Biochemist: Which surface does this 91-residue minibinder cover on Prp, the ribosomal processing cysteine protease from Clostridia?

The target: MIKVEFFVDAGDNIRGFSIKGHAEYAEYGRDIVCAAVSAVSQTAVIGLQKLLGKKPEVFQEKGKLVCMLPKDLDGEERKIGEVVFKTMYYGLEAIKNEYEGYLSLIWRRCES

The starting binder: DEDEEDEETEEIIEEAVEILKENKLMDPKIFKENFKKARDYADENIEDEKVKKALKLLIALQAAAVAAALAQAGGVDPKKFVKKFFKKFFS

The predicted pose of the binder on its target:
Amino acid sequence: MIKVEFFVDAGDNIRGFSIKGHAEYAEYGRDIVCAAVSAVSQTAVIGLQKLLGKKPEVFQEKGKLVCMLPKDLDGEERKIGEVVFKTMYYGLEAIKNEYEGYLSLIWRRCES
Amino acid sequence: DEDEEDEETEEIIEEAVEILKENKLMDPKIFKENFKKARDYADENIEDEKVKKALKLLIALQAAAVAAALAQAGGVDPKKFVKKFFKKFFS
Repeated sequence: MIKVEFFVDAGDNIRGFSIKGHAEYAEYGRDIVCAAVSAVSQTAVIGLQKLLGKKPEVFQEKGKLVCMLPKDLDGEERKIGEVVFKTMYYGLEAIKNEYEGYLSLIWRRCES
Repeated sequence: DEDEEDEETEEIIEEAVEILKENKLMDPKIFKENFKKARDYADENIEDEKVKKALKLLIALQAAAVAAALAQAGGVDPKKFVKKFFKKFFS
């Protein structure tokens, strides 16, 4: 199962996301759920990198991707990030609805 | 023309929907509805027209990338769709 967590602060601003695990829908290299989740998440990272003046913090290793916004974005850049993350959320929701049991989406309150 | 660019990004999403439908990769209604939600969210929250256009292009790019990834991993050759999409975005 792929676990996606979106991090939301006390002001209800989306701060970033983490993606961990494997769908195990099909064998590695032919797993269409993993491929679709990768397409959504990488498009989101590219969007943040191209549209924000300050770049997100990205950590990636085997079976794990974490992307967090810089803490000092202005109001306009925060709105851009919100649209990018909502776009990502809606894309992942469509995948989850089609491939139930292979993907979980969780909103998580972060402490800062 | 700004209205033409909105129509072009909608057309890209519709082509992605068609590939998913024709190859039975995903429910086309759910896919279309969720990317419409993304576009509506951008319209509701972004006032700067240049930024809004850039975000709508990103939404279309994500839709195309998802459709291409599902098609390729599912054993369908997405090269015609990918080539057509990139010509439209990068010409």

Structural biologist: Mostly a helical face, with nonpolar target residues such as I32, V40, V83 and A94 and acidic ones such as E76, E93 and E98. The binder covers it with its helices and adjoining loops. All structures and effects here come from comparing computed models, not from measurement.

Biochemist: What does the first trial, D48->N and A54->K in the binder, do?

Structural biologist: Computed binding goes up, and this becomes the working design. Loop residue D48 sits near the target's E76, like charge against like, whereas neutral N48 hydrogen-bonds to it. In helix 3, K54 reaches the target's L51, which alanine only grazes. Relieved repulsion and added packing could both contribute.

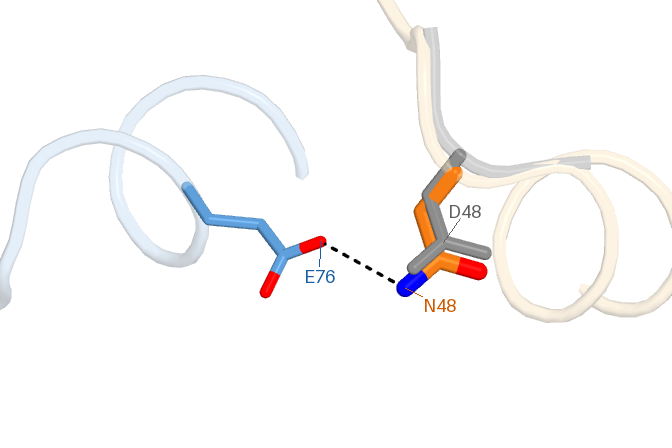
D48->N beside the target's E76, with the old side chain gray, the new one orange and target residues blue. These views use one predicted model apiece and draw its polar contacts as dashes; only those that persist from model to model count as bonds in the text.

Biochemist: And Y41->R, N45->T and V82->L on top of that?

Structural biologist: Computed binding holds steady, so the working design stays. In helix 2, Y41 lies against the target's E82, V83 and K86; arginine keeps only K86. T45 gains the target's K79 and V83, while L82 loses valine's contact with T43 and I46. Gains and losses may cancel.

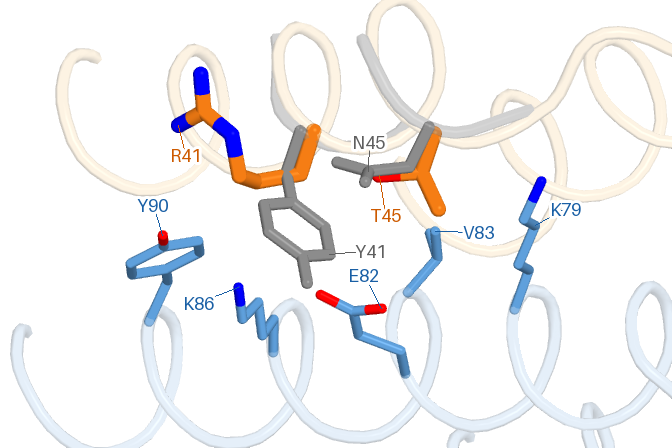
Y41->R and N45->T with the target's K79, E82, V83, K86 and Y90.

Biochemist: What about N34->F with L70->K?

Structural biologist: Computed binding goes down sharply, and both are discarded. N34, in helix 2, hydrogen-bonds to the target's Y90 backbone and E93, which phenylalanine cannot do. K70 trades leucine's packing against the target's I32, A36 and Y99 for a hydrogen bond to the A94 backbone and a salt bridge with E98. The binder's L25 and D27 also lose backbone hydrogen bonds. Either substitution could be responsible.

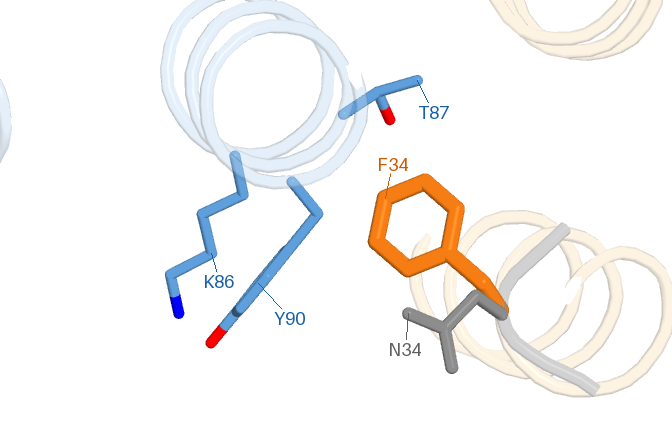
N34->F near the target's K86, T87 and Y90, with the old binder laid onto the new pose.

Biochemist: Suppose it is N34->Y, with A42->V and V82->L?

Structural biologist: There is no real change in computed binding, and nothing is kept. Y34 gives up the hydrogen bonds but rests against the target's Y90, G91 and A94, so packing may compensate. V42 only brushes the target's V83, as alanine does, and L82 again lacks a steady contact.

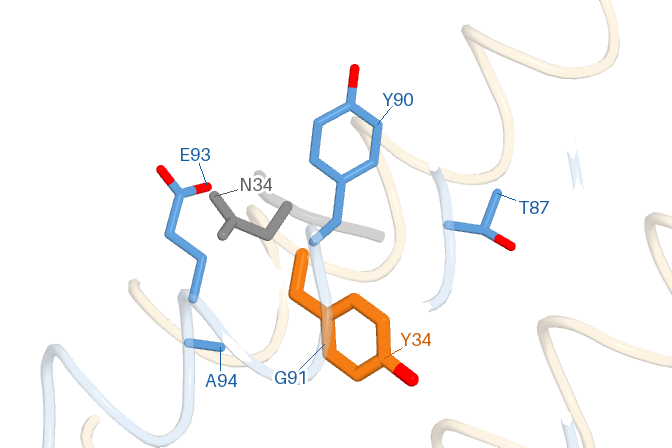
N34->Y with the target's T87, Y90, G91, E93 and A94.

Biochemist: How do Y41->N and K83->T fare?

Structural biologist: Computed binding stays level, and the working design stands. Like arginine, N41 retains only the target's K86, suggesting the ring's wider contact is dispensable. Binder position 83, in helix 4, has no lasting target contact either way.

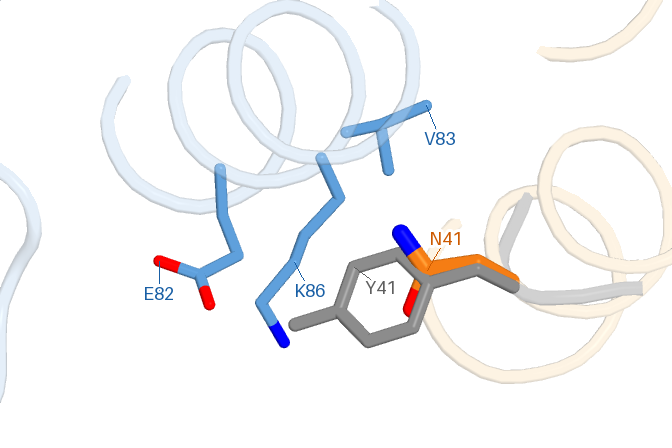
Y41->N with the target's E82, V83 and K86.

Biochemist: Then Q62->S and L70->M, both in helix 3?

Structural biologist: Up goes computed binding, and both join the working design. Q62 touches the target's V40, T43 and T87; serine keeps only T43, while the binder's V66 gains V40. Methionine retains leucine's target partners, I32, A36 and Y99. A smaller residue and a more flexible one may let the helix settle, but their effects are not separated.

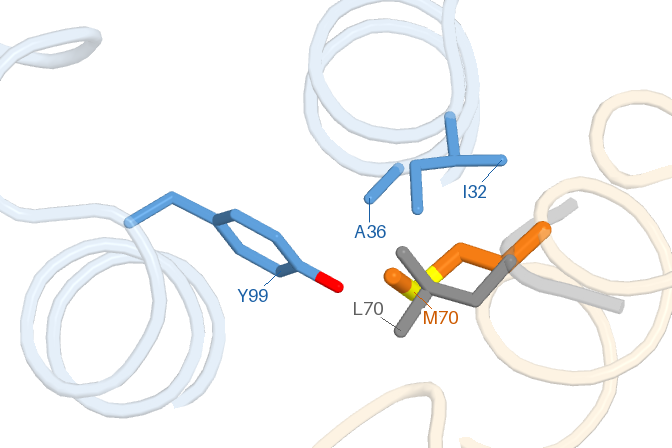
L70->M with the target's I32, A36 and Y99.

Biochemist: What follows from I30->T and A73->K?

Structural biologist: Computed binding is much the same, so neither is adopted. In helix 2, the smaller T30 keeps the target's A94 but loses N97. Loop residue 73 still meets the target's I32 and exchanges R30 for A35.

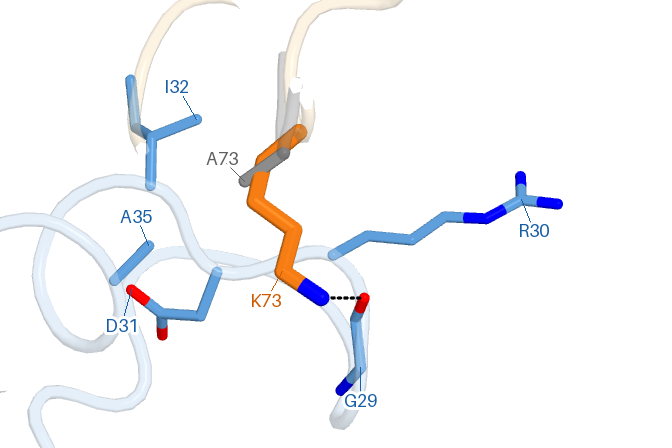
A73->K with the target's G29, R30, D31, I32 and A35.

Biochemist: And F31->I, N34->I and A38->Y, all in helix 2?

Structural biologist: Computed binding goes down a long way, and the set is dropped. I34 keeps only the target's Y90, losing A94 and the hydrogen bonds. A38 fits against the target's T87, whereas tyrosine lies against K86 and Y90 and may crowd the helix away; the binder's I30 and F35 lose contacts too. Position 31 scarcely meets the target in either form.

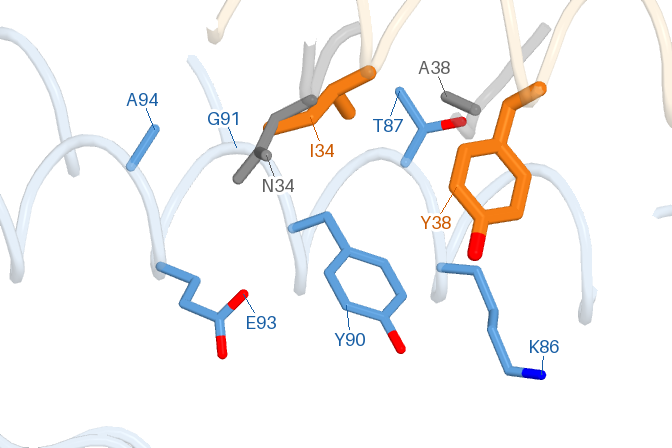
N34->I and A38->Y with the target's K86, T87, Y90, G91, E93 and A94.

Biochemist: What do Y41->H and G74->H do?

Structural biologist: They leave computed binding unchanged and are set aside. Histidine's ring at 41 preserves contact with the target's E82, V83 and K86. Loop position 74 only skims the target's I32, with or without a side chain.

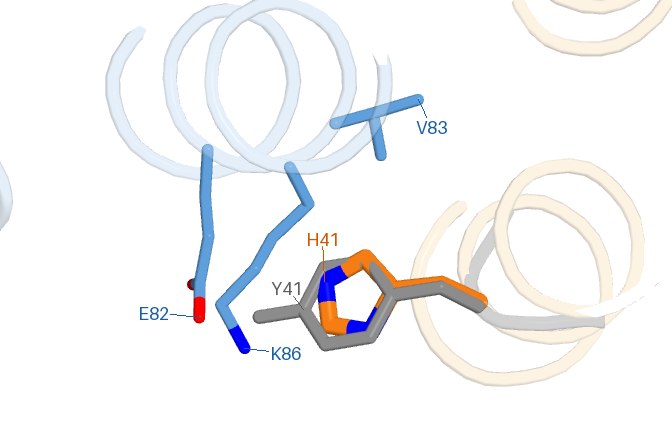
Y41->H with the target's E82, V83 and K86.

Biochemist: How about M26->S, I30->R and F31->Y?

Structural biologist: Computed binding goes down steeply, so the working design stays. S26 replaces methionine's nonpolar contact with the target's A94 and I95 by a backbone hydrogen bond to E98. R30 leaves the target's A94 and N97 for a salt bridge with E93, and Y31 moves onto A94. The binder shifts, and its L25, D27 and N34 lose hydrogen bonds. The new polar contacts seem a poor exchange for that arrangement.

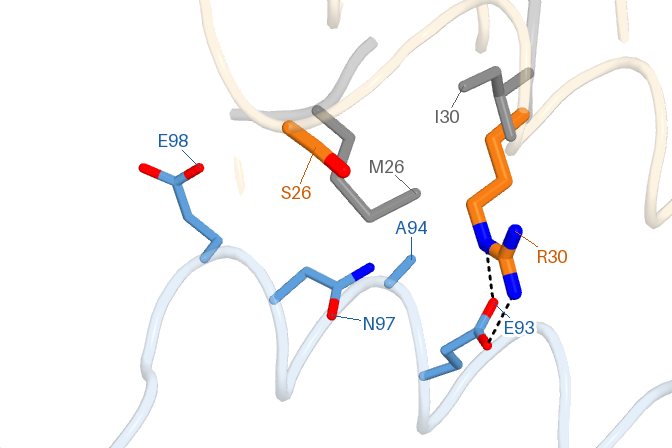
M26->S and I30->R near the target's E93, A94, N97 and E98, with the old binder laid onto the new pose.

Biochemist: And F31->Y alongside I30->F and L55->G?

Structural biologist: The result is a large step down in computed binding, and none is retained. F30 keeps the target's A94 and N97, and Y31 hardly touches A94. L55, however, covers the target's L51, I80 and V83, and glycine leaves that greasy patch almost bare. It may also destabilize helix 3. That is a plausible cause, though not an isolated one.

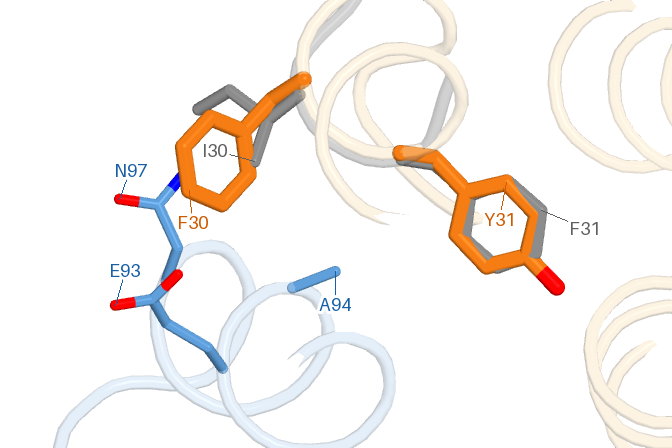
I30->F and F31->Y with the target's E93, A94 and N97.

Biochemist: What happens with Y41->F and N48->H?

Structural biologist: Computed binding hardly moves, and neither carries forward. F41 keeps tyrosine's partners without the hydroxyl. H48 loses the hydrogen bond to the target's E76 at no evident cost, so avoiding a negative charge there may matter more than the bond.

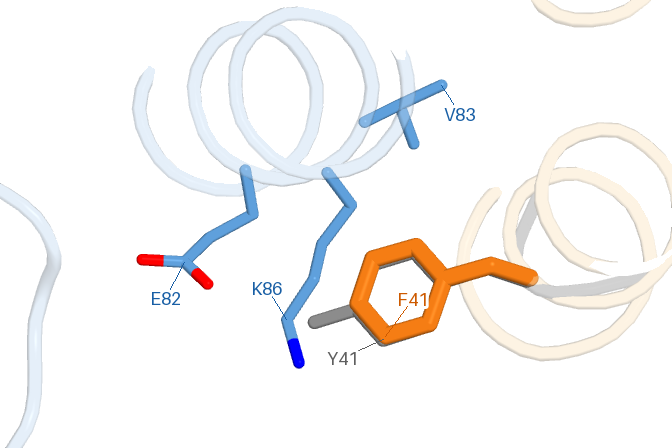
Y41->F with the target's E82, V83 and K86.

Biochemist: K54->Y with G74->Y?

Structural biologist: Computed binding is flat, leaving the working design as it is. Y54 leans on the target's L51 as lysine does, and Y74, like glycine, makes only glancing contact with I32.

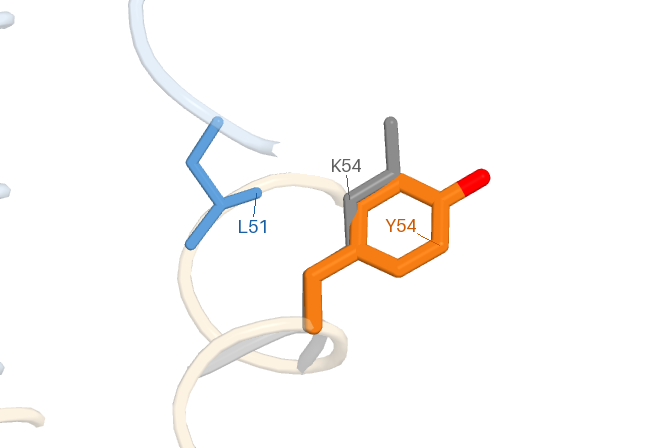
K54->Y beside the target's L51.

Biochemist: And D27->E with K54->I?

Structural biologist: Neither is taken up, as computed binding stays put. Loop residue 27 keeps its hydrogen bond to the target's E98, a backbone interaction that need not depend on side-chain length. I54 still meets the target's L51, so lysine's charge looks unnecessary.

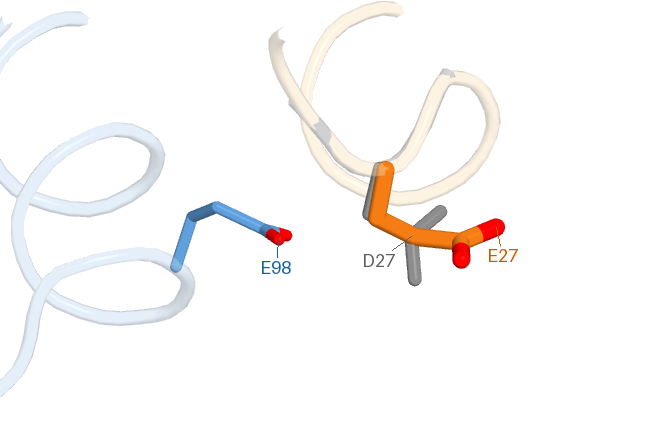
D27->E beside the target's E98.

Biochemist: What comes of F31->L and L55->W?

Structural biologist: Computed binding goes down heavily, and the pair is rejected. Tryptophan keeps the target's V83 but abandons L51 and I80 for T87, perhaps being too bulky for leucine's place. L31 only grazes the target's A94. Still, every trial altering F31 has fallen far, so it might support the binder's fold in a way target contacts do not show.

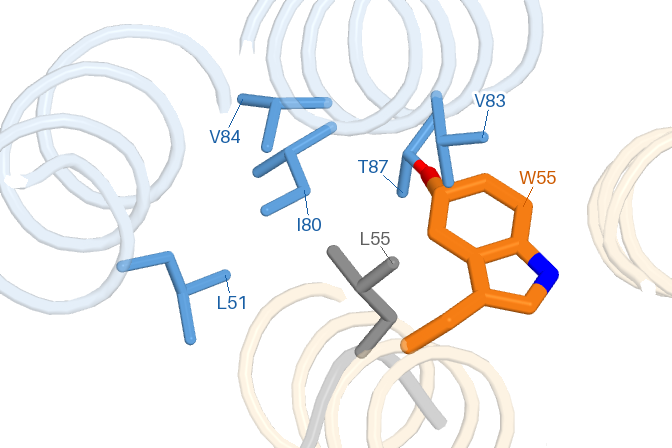
L55->W with the target's L51, I80, V83, V84 and T87.

Biochemist: How do I46->L and K54->M compare?

Structural biologist: They match the working design in computed binding and do not replace it. Loop residue 46 still touches the target's K79 and V83, and M54 touches L51. Similar nonpolar surfaces seem to do the same job.

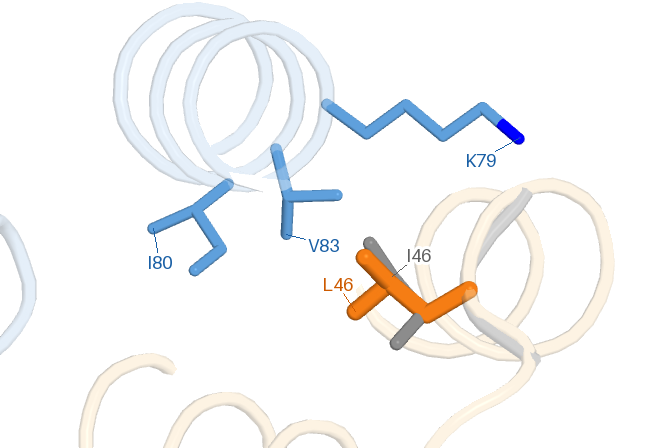
I46->L with the target's K79, I80 and V83.

Biochemist: And D27->H with L58->S?

Structural biologist: No clear change in computed binding, so the working design remains. H27 preserves the backbone hydrogen bond to the target's E98. In helix 3, S58 largely gives up leucine's packing against the target's T43, G47 and V84. The binder's S62 now hydrogen-bonds to T43, which may offset the loss.

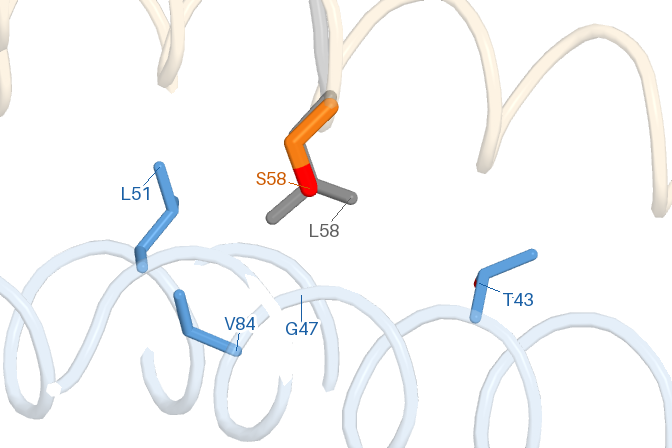
L58->S with the target's T43, G47, L51 and V84.

Biochemist: What about I30->T, E49->P and F81->L?

Structural biologist: Computed binding goes up, and all three enter the working design. T30 again keeps the target's A94 and loses N97, while binder positions 49 and 81 have no steady target contact before or after. Elsewhere, the binder's M26 gains the target's E98, P78 gains A35, and G74 forms a backbone hydrogen bond with G29. The substituted residues' own contacts do not explain the gain; an effect on the binder's shape is possible.

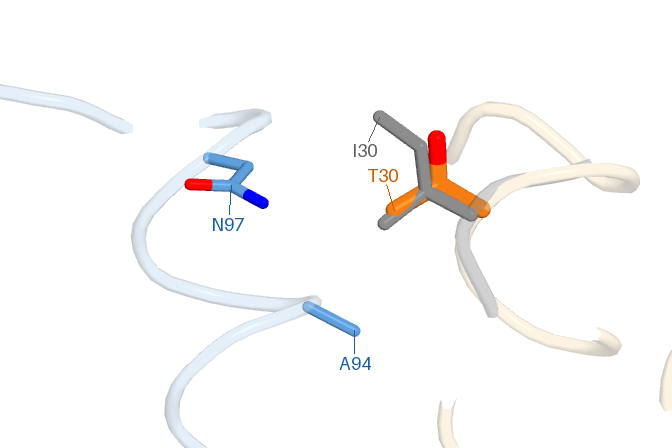
I30->T with the target's A94 and N97.

Biochemist: Which design comes out best overall?

Structural biologist: That one, carrying I30->T, D48->N, E49->P, A54->K, Q62->S, L70->M and F81->L. Its computed binding is far above the start's, and its interface is confidently predicted.

The final binder: DEDEEDEETEEIIEEAVEILKENKLMDPKTFKENFKKARDYADENIENPKVKKKLKLLIALSAAAVAAAMAQAGGVDPKKLVKKFFKKFFS

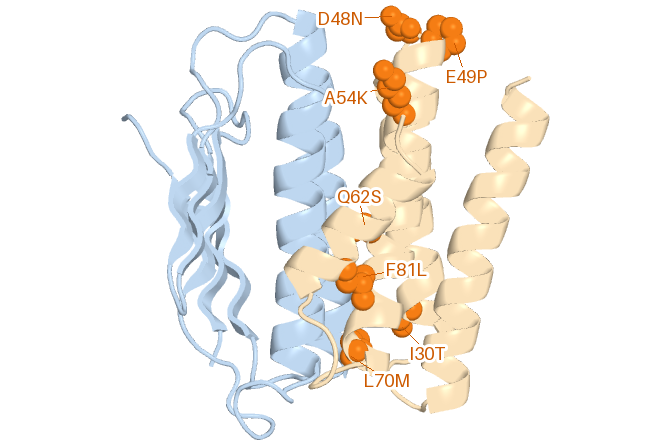
The whole final complex, with the target pale blue, the binder pale orange and side chains that differ from the start as orange spheres.

Biochemist: So what does this target want from a binder?

Structural biologist: The predictions favor well-fitted nonpolar side chains: leucine at binder position 55 over the target's L51, I80 and V83, methionine at 26 against A94 and I95, and methionine at 70 against I32, A36 and Y99. They favor small residues at 38 and 62, an uncharged one at 48 beside the target's E76, and one long enough at 54 to reach L51. Position 34 suits hydrogen-bonding asparagine, though tyrosine is tolerated. The backbone hydrogen bonds from binder residues 25 and 27 to the target's Y99 and E98 look worth preserving, while the side chains at 27, 41, 54 and 74 can vary.

They disfavor an acid at 48, glycine or tryptophan at 55, a bulky 38, phenylalanine or isoleucine at 34, replacing F31, and trading packing for salt bridges at 30 or 70. Substitutions always come in groups here, so each preference is an inference.